User: The target is a DUF2487 domain-containing protein from Bacillaceae: MRWTESDIAIYEKEREYVDTAVLPLLPISMTSSVKTIVSMGEYITIISGELERQLKGRLLLMPAFTYLQSEDSETRVERLKQVEEELYKGGIKHIITLSADVDWKQSESKLSSALLWMPAIPLEHMDEQYKMETISAQVKQVLQFVTNTWQSNTNS

The starting minibinder, 93 residues long, is: MSILDLILSQGIPGSEHMIYIAQKFIEVYQESEDEEIKRLSSNIAELAMVGPEKKTLKVIKKKLKEFKKAAKNPKFLKTLKKAIKEVKKVEKQ

Modelled complex:
Amino acid sequence: MRWTESDIAIYEKEREYVDTAVLPLLPISMTSSVKTIVSMGEYITIISGELERQLKGRLLLMPAFTYLQSEDSETRVERLKQVEEELYKGGIKHIITLSADVDWKQSESKLSSALLWMPAIPLEHMDEQYKMETISAQVKQVLQFVTNTWQSNTNS
Amino acid sequence: MSILDLILSQGIPGSEHMIYIAQKFIEVYQESEDEEIKRLSSNIAELAMVGPEKKTLKVIKKKLKEFKKAAKNPKFLKTLKKAIKEVKKVEKQ
């Protein structure tokens, strides 16, 4: 399910069955490393979109959590925790955060969500004939991470 | 958790060799200032993350040959030699 009026109408009827949210973490910078920052966000956006498409509404794909690359780490973690709390209050039981930014990997222990970090490789450097196969292979790995979270209710 | 750790945790035969290749060529991508080397290294890393399938290995071997022709840095040529060895290990499985 996506963050749209039509999908939210369905979500409200099916809340018991939609207990997982995917939250993409997208950096913003207009002054330094802009191309790298854009590549991080673009890659995560494609992976998260394809993940939602394959699960066919079993999860809620959230609007991206955007942050300035220059933003203090403690401040961005506090802001993300507020989003996590809102999702839990709404009945979400599993939050998956997706990032290509190593700073989030370093803050992983401070989050209540399950962070999945992946290296950002610019889409312009992918061979066109293998692009979809590569994306599909990585989405399959993310899918298994999500489904393993559903089967592993022993986490405290 | 990194997606590389996730791939390793699944226990698919040959994945450890493929993830080694991916990690090394991500390092080459980050260190090089040569656009052709960056392009080839990113292609190799992405393909290695797909997995140890015979079809994928064939494409990786082609990209490794292209990398050999383009690379002049002794450090990157050493990385290439290690990657070829890892591909052979996967093929023996």

Where do they meet?

Advisor: Every structure and binding outcome here is computed rather than measured. The binder's M1 and I3 make backbone hydrogen bonds with the target strand at L115 and W117, while its first helix lies against target Q141 and F145. Its second helix meets the target loop at P119 and P122, and its third and fourth cover target residues from I121 to Q138. Each mutant is compared with the parent, meaning the best design so far.

User: What does I3H do in the binder's first helix?

Advisor: Predicted affinity falls sharply. Besides its backbone bond, I3 rests against target M118, Q138 and Q141, whereas the histidine mutant has no reliable placement. A polar ring probably suits this spot poorly.

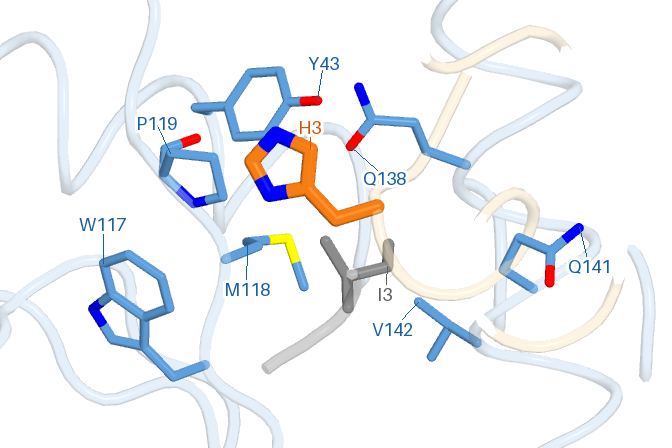
I3H laid onto the parent's pose, with the old side chain gray, the new one orange and target residues, including M118 and Q141, blue. Each close-up shows one of several predicted models, with close polar atoms joined by dashes; the description keeps to bonds found in a majority of the models.

User: And K63N, in the fourth helix?

Advisor: The modelled interface improves greatly, and this mutant becomes the parent. A salt bridge to target D127 gives way to a hydrogen bond with target Y130. Binder Y29 and K38 also engage target H125, binder I26 reaches target I121, and binder E53 no longer sits near the like charge of target E133. The shorter, neutral side chain may let the helices settle better.

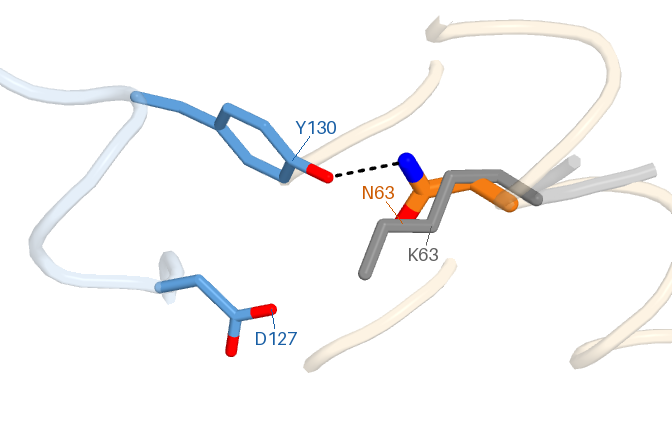
K63N beside target D127 and Y130.

User: How does Q10H fare in the first helix?

Advisor: It is expected to hurt badly. Q10 hydrogen-bonds to target Q141, and with histidine the binder cannot be placed confidently. The ring may lack the reach and flexibility for that bond.

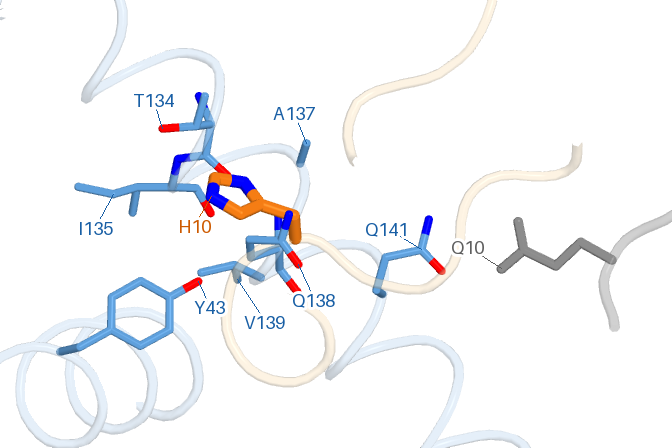
Q10H overlaid on the parent's pose, near target A137, Q138 and Q141.

User: What about Y29V in the second helix?

Advisor: It is predicted to be neutral, so Y29 stays. Valine still touches target P122 but gives up tyrosine's packing and hydrogen bond with target H125. Binder E35 and S42 lose hydrogen bonds to that loop too, so these interactions seem dispensable in this mutant.

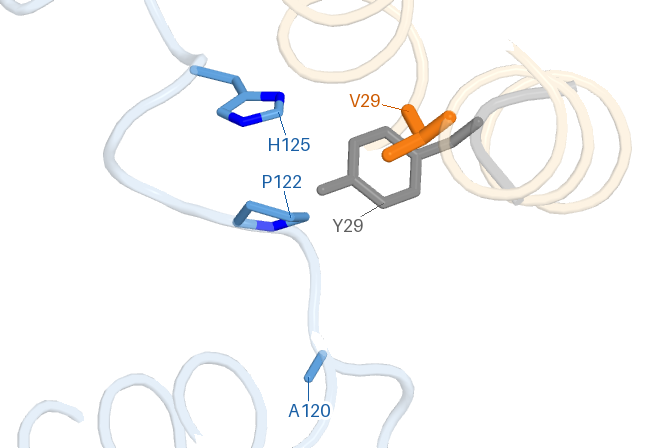
Y29V with target A120, P122 and H125.

User: What happens with S2L, near the binder's N-terminus?

Advisor: Predicted affinity falls. Leucine keeps serine's contact with target W117 and adds target K105, but binder I3 loses target Q138, and binder S42 loses its hydrogen bond to the backbone of target M126. The added bulk may disturb the fit elsewhere.

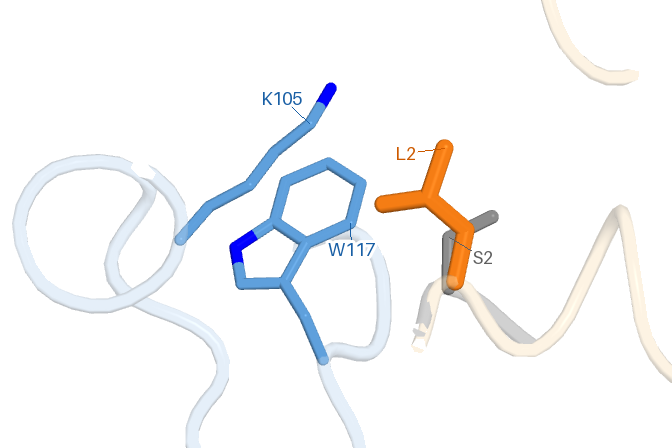
S2L with target K105 and W117.

User: And L6M in the first helix?

Advisor: The modelled interface is about as good as before, and L6 stays. Both side chains lie against target F145, with methionine exchanging target Q141 for Q144. Either hydrophobic chain apparently covers the aromatic ring adequately.

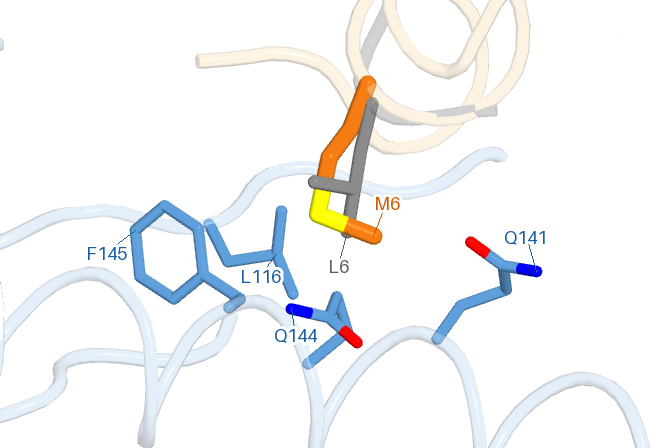
L6M among target L116, Q141, Q144 and F145.

User: What does I3N do?

Advisor: It is predicted to be strongly deleterious. No dependable bound arrangement replaces the one in which isoleucine sits against target M118. Asparagine is close to isoleucine in size, which suggests that this position needs hydrophobic character.

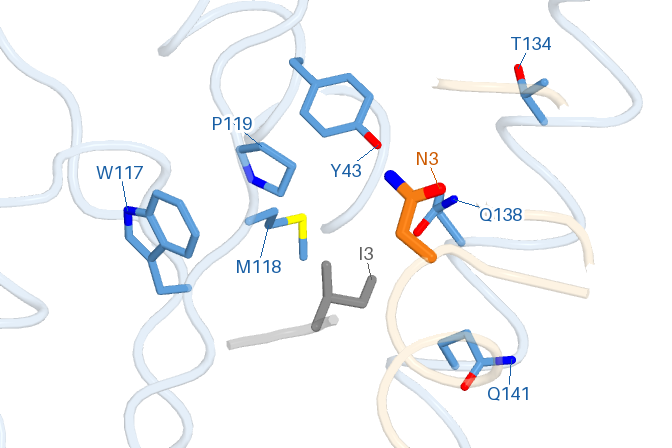
I3N laid onto the parent's pose, near target W117, M118, Q138 and Q141.

User: How about V50F in the third helix?

Advisor: This mutant is expected to be a much weaker binder. Valine fits against target T134 and A137. Phenylalanine keeps both and reaches target E133, while binder S42 loses its hydrogen bond to target M126. A large ring probably crowds the meeting of these helices.

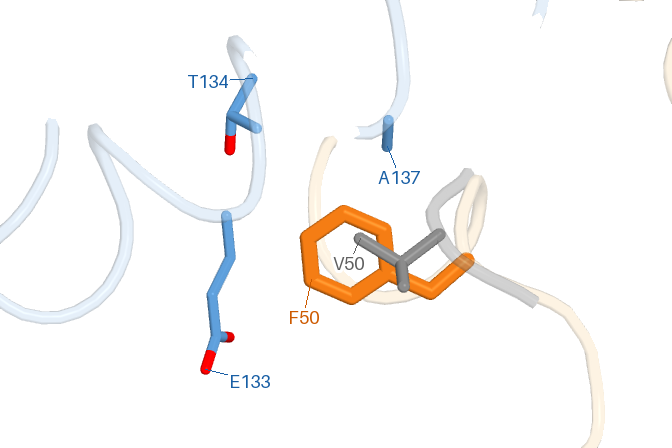
V50F against target E133, T134 and A137.

User: And L4F in the first helix?

Advisor: Predicted affinity rises sharply, and L4F joins K63N in the parent. Leucine has no consistent target contact, whereas phenylalanine lies against target W117 and P119. Aromatic rings pair well with tryptophan and proline, which plausibly explains the gain. Binder M49 also gains a backbone hydrogen bond to target Q138.

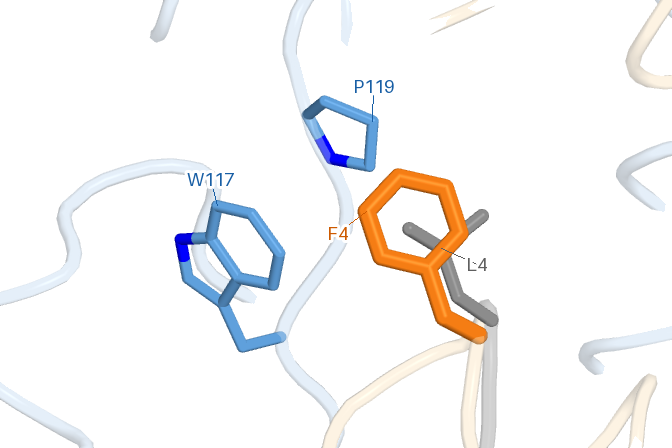
L4F with target W117 and P119.

User: What about I7L, a turn further along?

Advisor: The modelled interface deteriorates. Either residue touches target Q141, but the bond between binder M49 and target Q138 disappears. Isoleucine's branching may help seat the helix, though the local contacts do not show how.

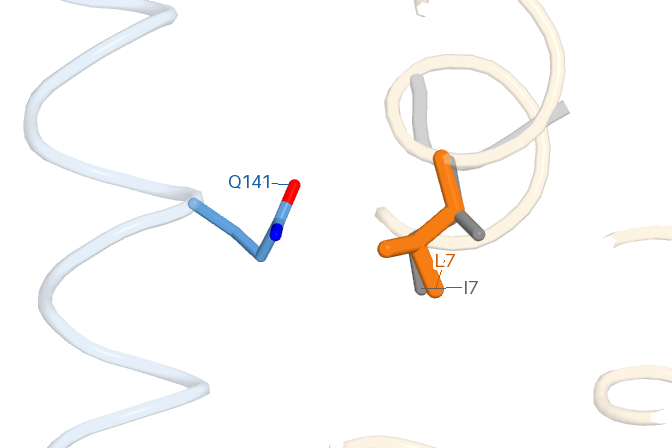
I7L beside target Q141.

User: How does Y29L fare?

Advisor: Predicted affinity falls steeply. Leucine holds neither of tyrosine's partners, target P122 and H125, and the binder shifts, separating its I7 from target Q141. Since valine keeps P122 and is tolerated in the earlier parent, that contact may matter more than the bond to H125.

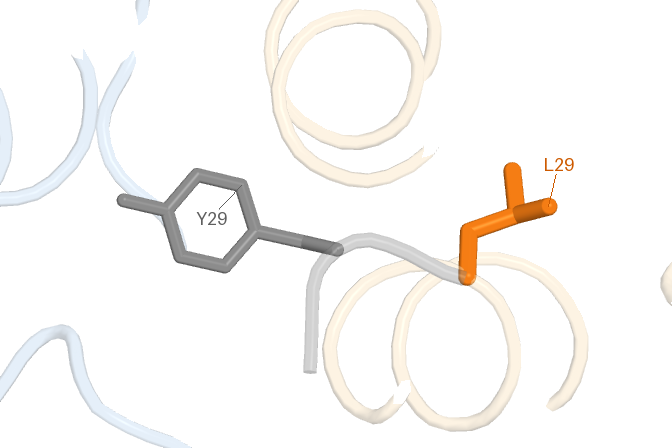
Y29L, with the parent binder laid onto the mutant's pose.

User: What does E46V do in the third helix?

Advisor: It is expected to hurt. Valine retains glutamate's contacts with target I121, M126 and T134 but loses target L123. Nearby, binder M49 loses its bond to target Q138, and binder V50 leaves target T134. A branched side chain may fit awkwardly here.

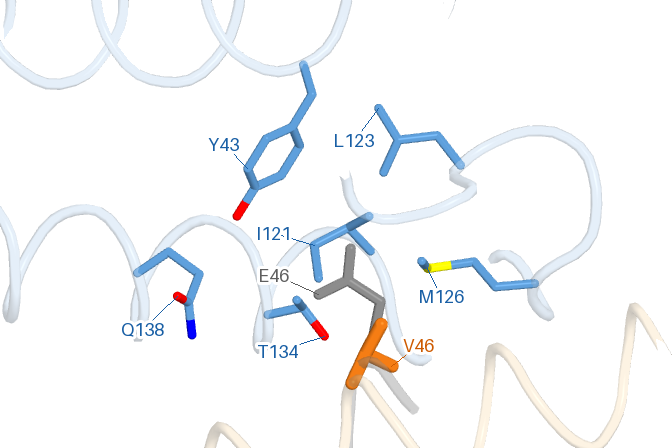
E46V among target I121, L123, M126 and T134.

User: And S2L on the parent that carries F4?

Advisor: It is again predicted to be deleterious. Leucine adds target K105 to W117, and binder M1 gains target L116. This time no contact is lost, so the earlier losses cannot be the whole explanation, and the cause remains unclear.

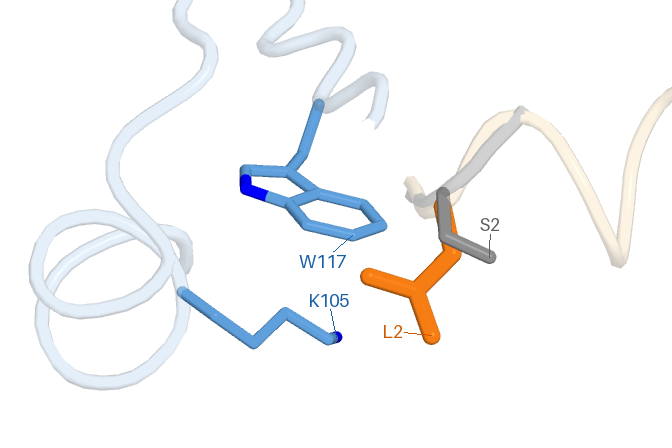
S2L beside target K105 and W117.

User: What about M1R, at the binder's tip?

Advisor: A far weaker binder is expected. M1 rests on target F145, and its backbone bonds to target E108, L115 and W117. With arginine, no convincing complex emerges, probably because a charged group is poorly accommodated in methionine's hydrophobic surroundings.

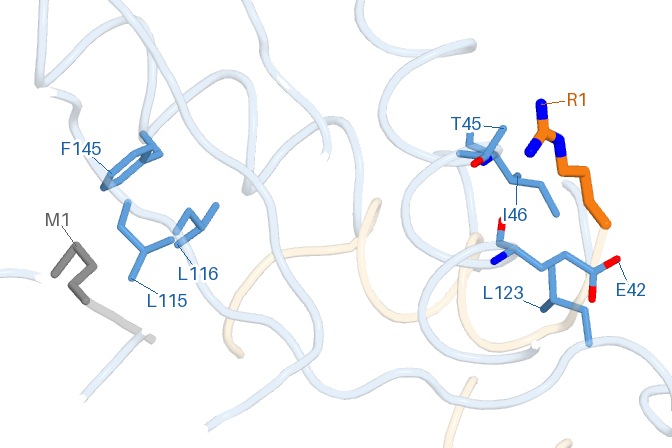
M1R overlaid on the parent's pose, near target L115, L116 and F145.

User: How does E46G fare?

Advisor: The modelled interface improves, and the edit is carried forward. Glutamate presses against target I121, L123, M126 and T134, while glycine only grazes that patch. Binder S42 now reaches target P122, and binder M49 reaches target I121. Removing the side chain may let the helix nestle closer. Valine also removes the charge yet does worse, so space seems the likelier reason.

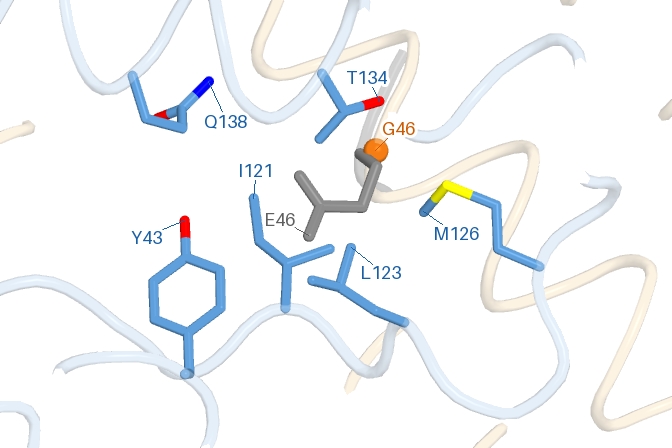
E46G with target I121, L123, M126 and T134.

User: And I3L?

Advisor: Predicted affinity is essentially unchanged, so I3 stays. Leucine preserves the backbone bond to target W117 and the packing against target M118 and Q141. It adds target P119, while binder S2, I26 and M49 give up contacts. Alongside histidine and asparagine, this points to a need for an aliphatic side chain, with some freedom of shape.

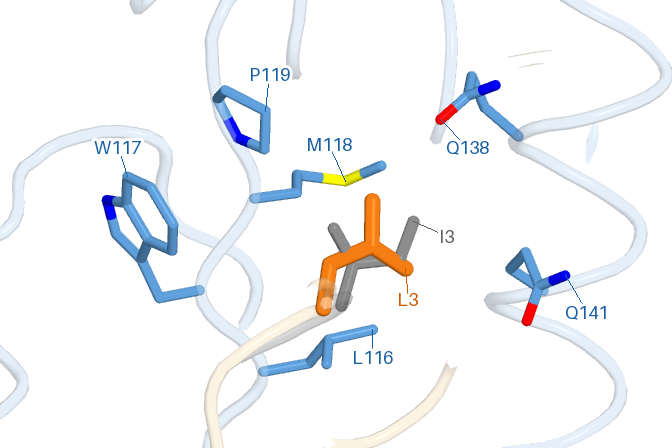
I3L among target W117, M118, P119 and Q141.

User: What does Q10E do?

Advisor: The edit is predicted to be neutral and is not kept. Glutamate hydrogen-bonds to target Q141 as glutamine does. The two share a length and shape that histidine lacks, so geometry appears to matter more than charge.

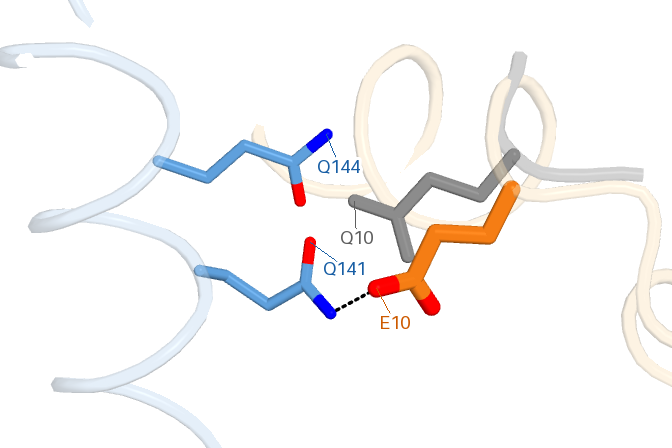
Q10E with target Q141 and Q144.

User: Which design comes out best overall?

Advisor: The one combining L4F, E46G and K63N. Its interface is modelled with confidence, and it is expected to be a much stronger binder than the start. Its sequence is: MSIFDLILSQGIPGSEHMIYIAQKFIEVYQESEDEEIKRLSSNIAGLAMVGPEKKTLKVIKKNLKEFKKAAKNPKFLKTLKKAIKEVKKVEKQ

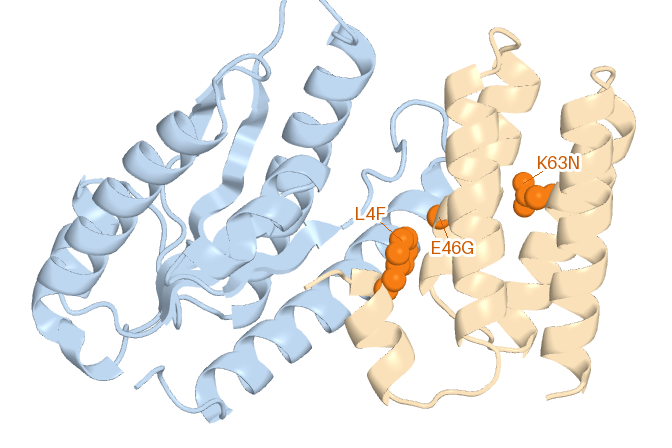
The final complex, with the target pale blue, the binder pale orange and the edited residues L4F, E46G and K63N as orange spheres.

User: What does this target want from a binder?

Advisor: The predictions favor an N-terminus that pairs its backbone with the target strand at L115 and W117 and surrounds it with hydrophobic side chains. On the binder, that means methionine at position 1 and leucine or methionine at 6 against target F145, isoleucine or leucine at 3 against target M118, and phenylalanine at 4 over target W117 and P119. Target Q141 is best met by binder I7 and by glutamine or glutamate at 10.

Further along the binder, they favor tyrosine or valine at 29 touching target P122, glycine at 46, and compact valine at 50 facing the target helix. Asparagine is preferred to lysine at 63, perhaps indirectly, since it is not among the final design's contacts.

They disfavor arginine at 1, polar residues at 3, histidine at 10, valine at 46, phenylalanine at 50, and leucine at 2, 7 or 29. Extra contact alone is a poor guide: added bulk is expected to help at binder position 4 but to hurt at 2 and 50.